Student: What is the target, and where is the site?

Tutor: It is the ubiquinone biosynthesis protein COQ4 from Bacteroidota, possibly just one domain. The site is largely helical and mixes nonpolar and charged side chains.

Student: Here is the target sequence: MKNIRKRIMTYLAHEIALPYFRLMRKGYKFPYTVKQLQRFPDGTVGKELFHFFMNNKLDMLPYYEKHDIKHVVLGYPPTEEGEVSLQCFMLANGRITFPVLFSVMVGLIIMPDKWNVFSKAWKRGRTTHSLKNLDWFGLVPQQLNIVTNKIFQP

And here is the starting minibinder: KPSLSSLLLNLLLFAAMVAAFLKLLKLKRHGGNSSKAFRYFFRFMDVLDDYADDDDDDDDDDDDDDDKLAKLLVSYVQFVDELDKAA

Computed backbone of the complex, before any changes:
Amino acid sequence: MKNIRKRIMTYLAHEIALPYFRLMRKGYKFPYTVKQLQRFPDGTVGKELFHFFMNNKLDMLPYYEKHDIKHVVLGYPPTEEGEVSLQCFMLANGRITFPVLFSVMVGLIIMPDKWNVFSKAWKRGRTTHSLKNLDWFGLVPQQLNIVTNKIFQP
Amino acid sequence: KPSLSSLLLNLLLFAAMVAAFLKLLKLKRHGGNSSKAFRYFFRFMDVLDDYADDDDDDDDDDDDDDDKLAKLLVSYVQFVDELDKAA
């Protein structure tokens, strides 16, 4: 019953919706495959993003690439605590949206023992220049240490 | 597609947030791998944030609505797929 409906919806998403939206997509999309990320020089955001996927056994999913780059650049691991810390950083940096607020709220409720960690991420985001107009995809060919020095420079 | 289209997209955003949270709670109650489930939930919320960001400057182009819908539907299905692997 539920499993049959879920299988039908999964099939429709993968065989119809995904191919359709890939063909009709006009917005800026991530221009690199995982193989291309592997070929970037050592120390670049792109190479570190490749390592991020390999070390954490994660697939590079359409529409999630910007989020994955945030993990690499901001230095938060792909864990419950790291995900909430990332959202706390972004909230304090100026991303005041319902999804970010909801994420922080849920994180504070489910992990009250980590409030000190989240506070540190919030303070870091507050002291970082606004990333509102940052071209996250454009960081990929750049050296990570140069990117982080520019972003976290007071 | 002026304010009506924008309203419908915002309602879909909110519905996706609620649906994702309810699925997370359901998995937690059934003893699934809650660490992965919360990780995938927070990741999906960040993608929805990107969806909200695109509302501000691109109202002049009808393709923006199709991109927002594609992002929402595809990312939600991918979230559900990853959540099921964690179950």
């Amino acid at each position: 019953m539920k499993n049959i409906r879920k299988r039908i919806m999964t099939y429709l998403a993968h065989e119809i919706a995904l191919p359709y939206f890939r063909l009709m997509r006009k917005g800026y999309k991530f221009p690199y495959t995982v193989k291309q990320l592997q070929r970037f020089p050592d120390g670049t955001v792109g190479k570190e993003l490749f390592h991020f996927f390999m070390n954490n056994k994660l697939d590079m999913l359409p529409y999630y690439e910007k989020h994955d780059i945030k993990h690499v650049v901001l230095g938060y691991p792909p864990t419950e605590e790291g995900e909430v810390s990332l959202q706390c950083f972004m909230l304090a940096n100026g991303r005041i949206t319902f999804p970010v607020l909801f994420s922080v709220m849920v994180g504070l409720i489910i992990m009250p023992d980590k409030w000190n960690v989240f506070s540190k991420a919030w303070k870091r985001g507050r002291t970082t220049h606004s990333l509102k107009n940052l071209d996250w995809f454009g960081l990929v060919p750049q050296q990570l240490n140069i990117v982080t020095n520019k972003i976290f420079q007071p | 597609k002026p304010s009506l289209s924008s309203l419908l997209l915002n309602l879909l955003l909110f519905a996706a947030m609620v649906a994702a949270f309810l699925k997370l709670l359901k998995l937690k109650r059934h003893g699934g791998n809650s660490s992965k489930a919360f990780r995938y939930f927070f990741r999906f919320m960040d993608v929805l944030d990107d969806y909200a960001d695109d509302d501000d400057d691109d109202d002049d182009d009808d393709d923006d609505d199709d991109d927002k819908l594609a992002k929402l539907l595809v990312s939600y299905v991918q979230f559900v797929d990853e959540l099921d692997k964690a179950a």

How are the binder's variants judged?

Tutor: Structures and outcomes alike are computed, with a model's appraisal of the interface standing in for laboratory measurement. Each variant is built on, and compared with, the best design so far, called the reference.

Student: What does p.Phe41Val do?

Tutor: It ranks worse. In the binder's second helix, Phe41 lies against target Phe102 and Val106, whereas valine makes no lasting contact. It is probably too short to reach that nonpolar patch.

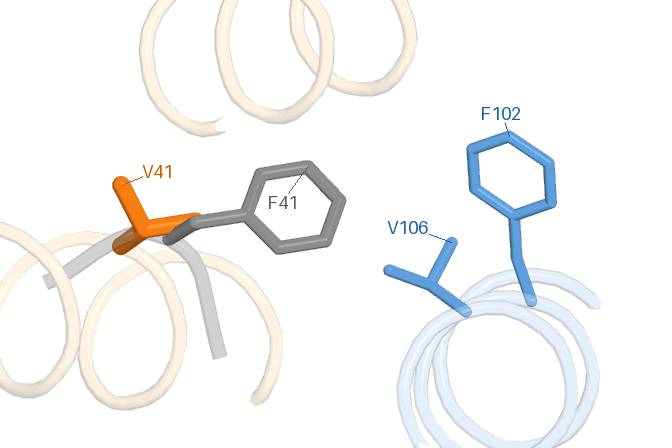
Binder p.Phe41Val near target Phe102 and Val106, with the old side chain gray, the new one orange and target residues blue. Each close-up shows one of several predicted models, with close polar atoms joined by dashes; a bond that most other predictions lack is treated as absent in the text.

Student: And p.Phe79Tyr, in the third helix?

Tutor: It is predicted to be neutral, so the reference stays. Either ring only grazes target Tyr64, and the hydroxyl finds no evident partner.

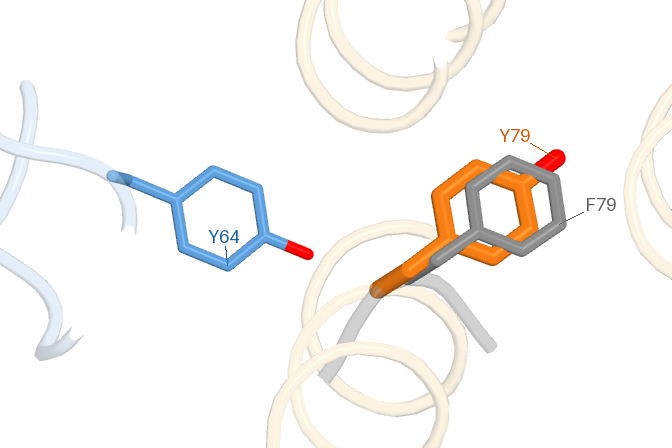
Binder p.Phe79Tyr beside target Tyr64.

Student: What about p.Val74Asn?

Tutor: That is a predicted loss. Val74, in the third helix, nestles against target Leu18, Phe21 and Tyr63. Asparagine touches target Arg22 and hydrogen-bonds to Tyr63 but leaves Leu18 and Phe21, apparently a poor trade.

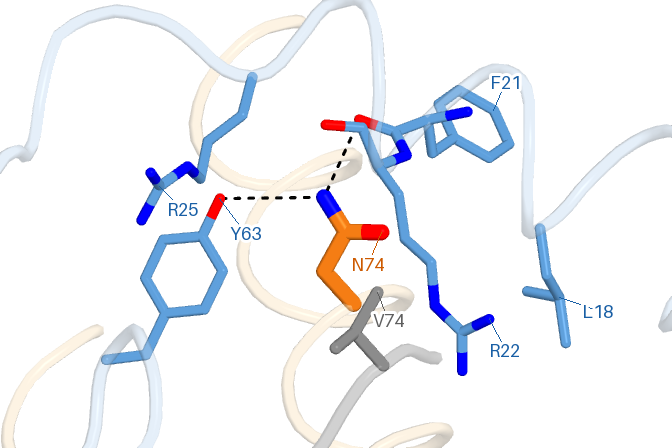
Binder p.Val74Asn among target Leu18, Phe21, Arg22 and Tyr63.

Student: How does p.Phe42Tyr + p.Met45Phe fare?

Tutor: It ranks better and becomes the reference. Both positions lie in the second helix. Tyr42 keeps phenylalanine's contacts with target Glu83, Val84 and Ser103, gives up Val106 and Ile110, reaches Gln87, and hydrogen-bonds to the backbone of Ser103 and Gly107. Met45 touched only target Ser103, while Phe45 also covers Pro99 and Phe102. Polar anchoring and broader nonpolar contact could both help, but this variant cannot separate them.

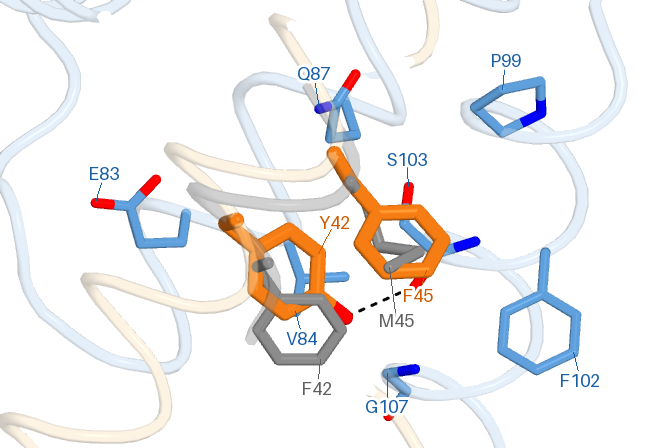
Binder p.Phe42Tyr + p.Met45Phe with target Gln87, Pro99, Phe102, Ser103 and Gly107.

Student: What happens with p.Leu48Ile?

Tutor: It ranks far worse. Both isomers touch target Pro99 from the second helix, though binder Ala52 loses its contact with that proline. Isoleucine's branching near the backbone may disturb the fit, but the contacts hardly explain so large a loss.

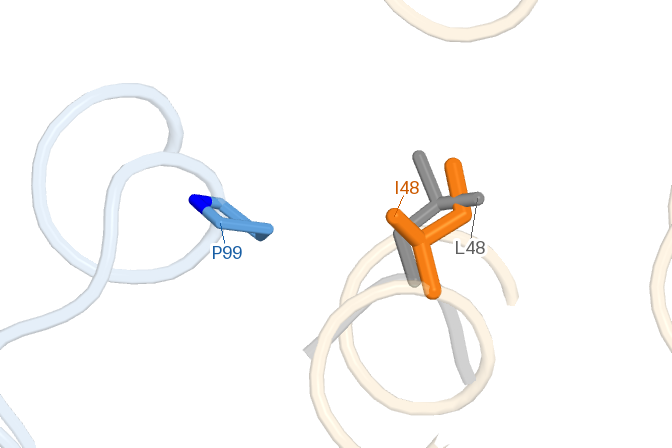
Binder p.Leu48Ile against target Pro99.

Student: And p.Tyr42Ala?

Tutor: It is predicted to be strongly deleterious. The model cannot place the binder reliably, so new contacts are unknown. Alanine lacks both the ring that met target Val84 and the hydroxyl that bonded to the target backbone, which suggests Tyr42 is an anchor.

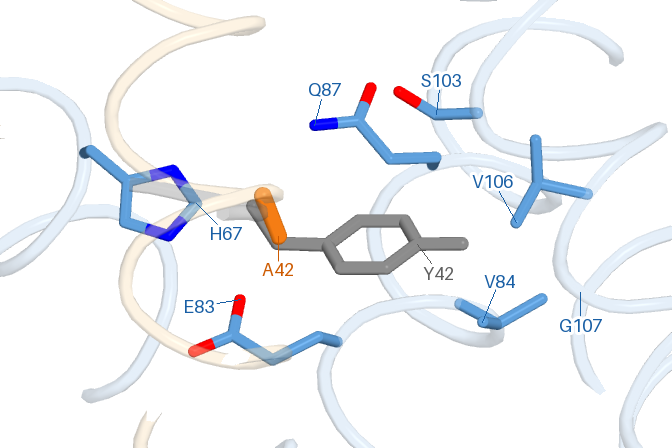
Binder p.Tyr42Ala near target Glu83, Val84, Gln87, Ser103 and Gly107.

Student: What does p.Arg43Met + p.Val74Ala give?

Tutor: A large predicted loss. In the second helix, Met43 retains arginine's contacts with target Tyr64 and His67, but forfeits its salt bridge to Asp68 and hydrogen bond to the Asp59 backbone. Ala74 still touches target Phe21 and Tyr63 but no longer Leu18. Either substitution could be responsible.

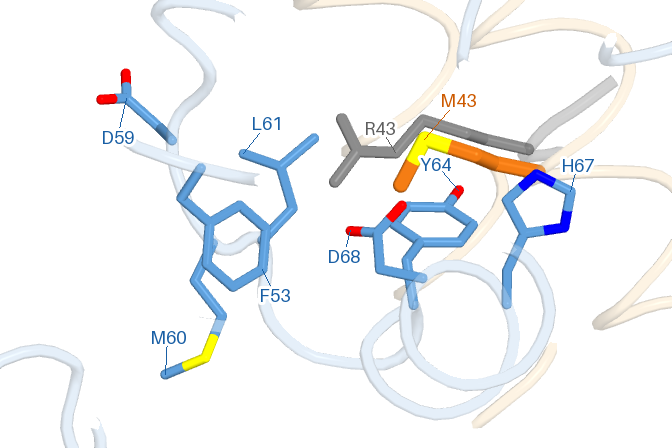
Binder p.Arg43Met near target Asp59, Tyr64, His67 and Asp68.

Student: How about p.Tyr42Phe + p.Ser75Asp?

Tutor: The pair is far inferior by the score, and the binder's placement is uncertain. Position 42 loses its hydroxyl. In the third helix, a charge replaces Ser75, which touched target Tyr64 and shared a backbone hydrogen bond with it. This variant alone cannot apportion the loss.

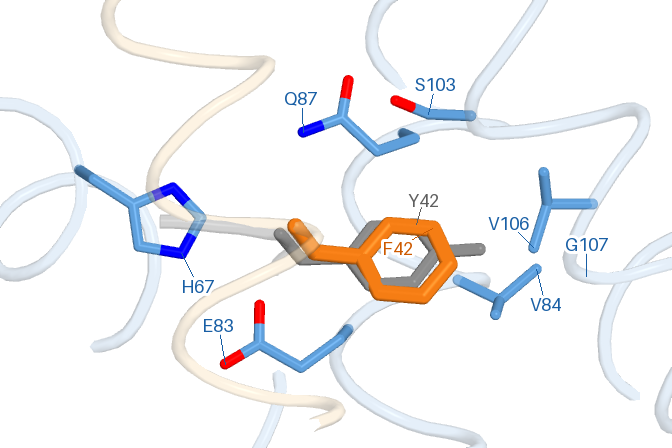
Binder p.Tyr42Phe near target Val84, Gln87, Ser103 and Gly107.

Student: And p.Tyr42Phe by itself?

Tutor: That also ranks far worse. The ring still meets target Glu83, Val84 and Ser103, but the Gln87 contact and the hydrogen bonds to the Ser103 and Gly107 backbone disappear. This isolates the hydroxyl, which seems crucial with binder Phe45 present.

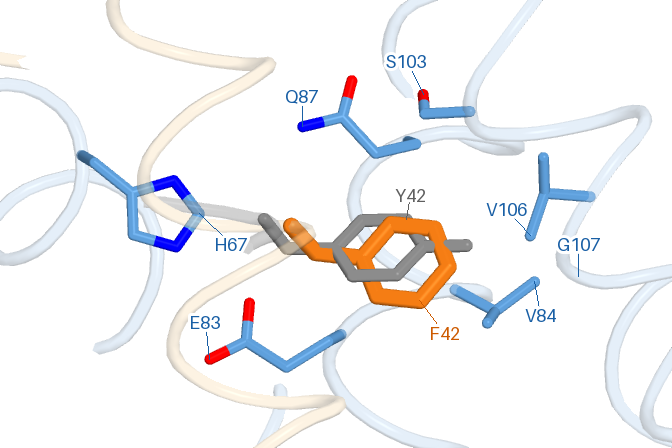
Binder p.Tyr42Phe alone among target Glu83, Val84, Gln87, Ser103 and Gly107.

Student: What does p.Val74Asn do on the current reference?

Tutor: Here it is predicted to be strongly deleterious, with no dependable binding arrangement. As before, a polar amide seems a poor replacement for valine against target Leu18 and Phe21.

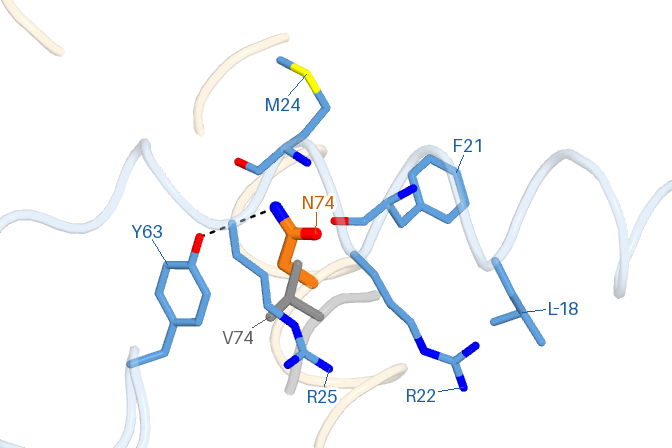
Binder p.Val74Asn near target Leu18, Phe21 and Tyr63.

Student: What about p.Phe21Leu + p.Tyr42Arg?

Tutor: It ranks far worse, and the model settles on no trustworthy position. The binder's Phe21, in its first helix, rested on target Phe102 and Val106, which the smaller leucine may cover less well. Arginine swaps Tyr42's rigid ring and hydroxyl for a flexible, charged chain. Their separate effects are unknown.

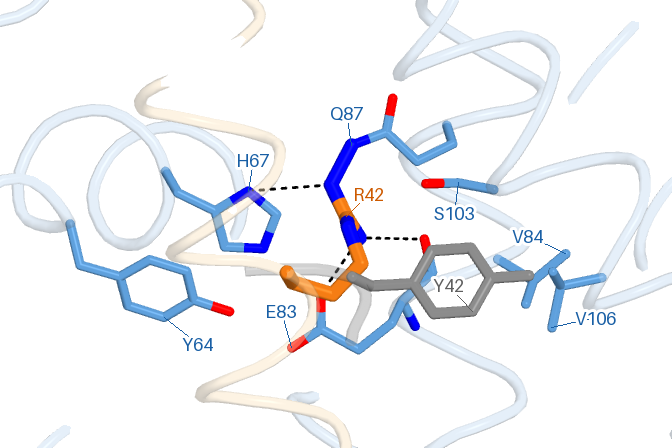
Binder p.Tyr42Arg near target Glu83, Val84, Gln87 and Ser103.

Student: And p.Val74Asp?

Tutor: The predicted loss is large. Aspartate forms salt bridges with target Arg22 and Arg25, hydrogen-bonds to Tyr63 and still touches Leu18. However, it leaves target Phe21, and binder Gln78 loses its hold on target Leu61 and Pro62. The new bonds probably cannot repay the cost of putting a charge against a nonpolar surface.

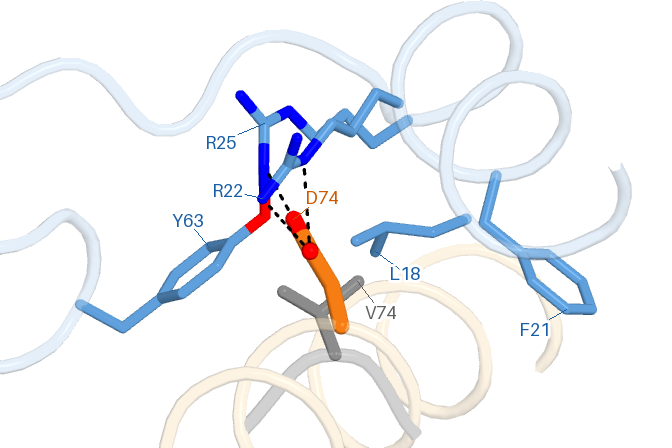
Binder p.Val74Asp among target Leu18, Phe21, Arg22, Arg25 and Tyr63.

Student: How does p.Leu73His compare?

Tutor: It is inferior by the score. Neither residue at this third-helix position touches the target consistently, so the contacts offer no explanation. Histidine might disturb the binder's own packing.

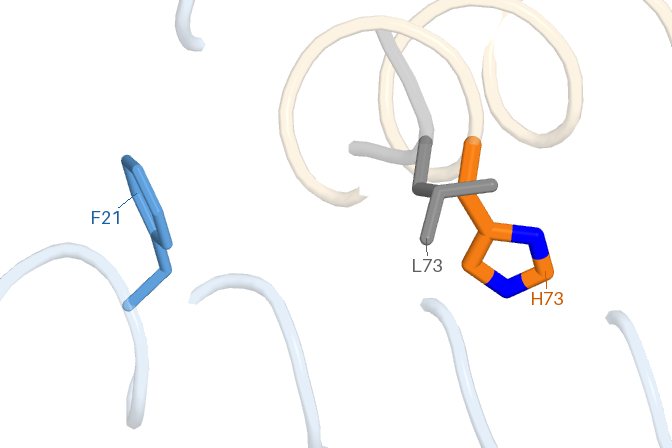
Binder p.Leu73His near target Phe21.

Student: What of p.Lys71Ala + p.Leu73Phe?

Tutor: Together they rank far worse. Ala71 keeps lysine's contact with target Tyr63, and Phe73 newly reaches target Ala17, while binder Gln78 slips off target Tyr64. The third helix may sit differently, but the contacts do not clearly explain the loss or single out either substitution.

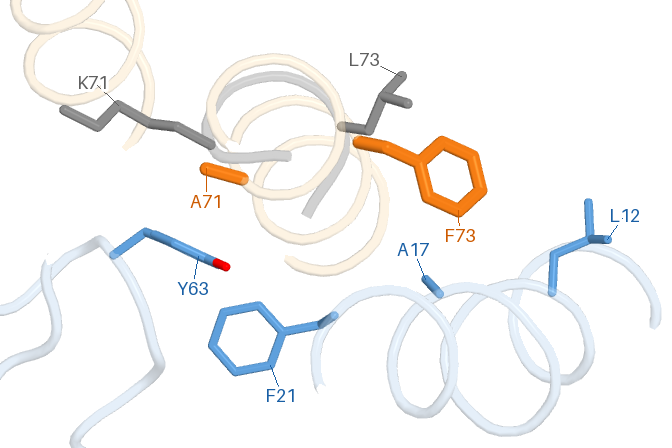
Binder p.Lys71Ala + p.Leu73Phe with target Ala17, Phe21 and Tyr63.

Student: And p.Phe79Tyr on the current reference?

Tutor: It is a predicted gain and becomes the reference. Both residues make the same backbone hydrogen bond with target Tyr64, so the contacts leave the gain unexplained. The substitution was neutral on the starting design, which suggests its effect depends on the rest of the binder.

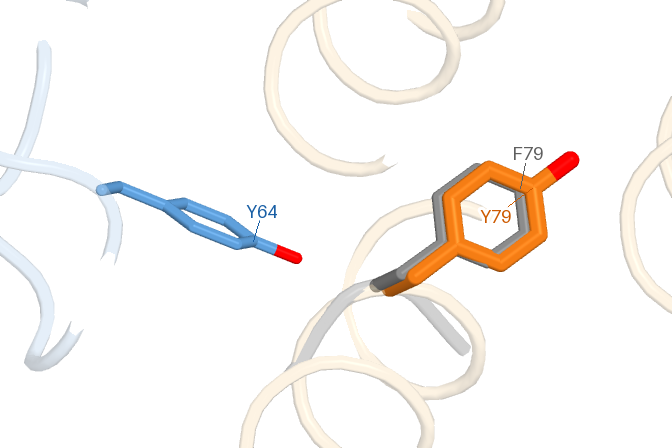
Binder p.Phe79Tyr next to target Tyr64.

Student: Which design is best overall?

Tutor: The one carrying p.Phe42Tyr + p.Met45Phe + p.Phe79Tyr. It ranks far better than the start, and its interface is predicted with confidence.

Its sequence is: KPSLSSLLLNLLLFAAMVAAFLKLLKLKRHGGNSSKAFRYFYRFFDVLDDYADDDDDDDDDDDDDDDKLAKLLVSYVQYVDELDKAA

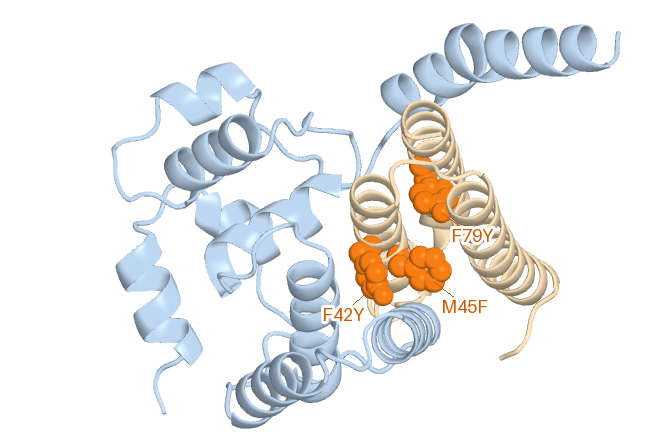
The final complex, with the target pale blue, the binder pale orange and side chains that differ from the start as orange spheres.

Student: So what does this target want from a binder?

Tutor: The predictions favor tyrosine at binder position 42, with its ring against target Val84 and its hydroxyl reaching the backbone of Ser103 and Gly107. They favor large nonpolar side chains facing target Pro99, Phe102 and Val106, notably binder Phe41 and Leu48. Binder Phe21 and Phe45 cover that patch too, though neither was changed alone.

In the binder's third helix, they favor valine at 74 against target Leu18, Phe21 and Tyr63, leucine at 73 and, in this background, tyrosine at 79. Binder Arg43, Asp46, Asp49 and Asp50 supply modelled salt bridges to target Asp68, Lys70, Arg95 and Lys66 respectively, whose individual value is untested.

By these predictions, avoid removing the hydroxyl at binder position 42, shrinking 41 to valine, putting isoleucine at 48, or making 73 or 74 polar, even when 74 gains hydrogen bonds or salt bridges.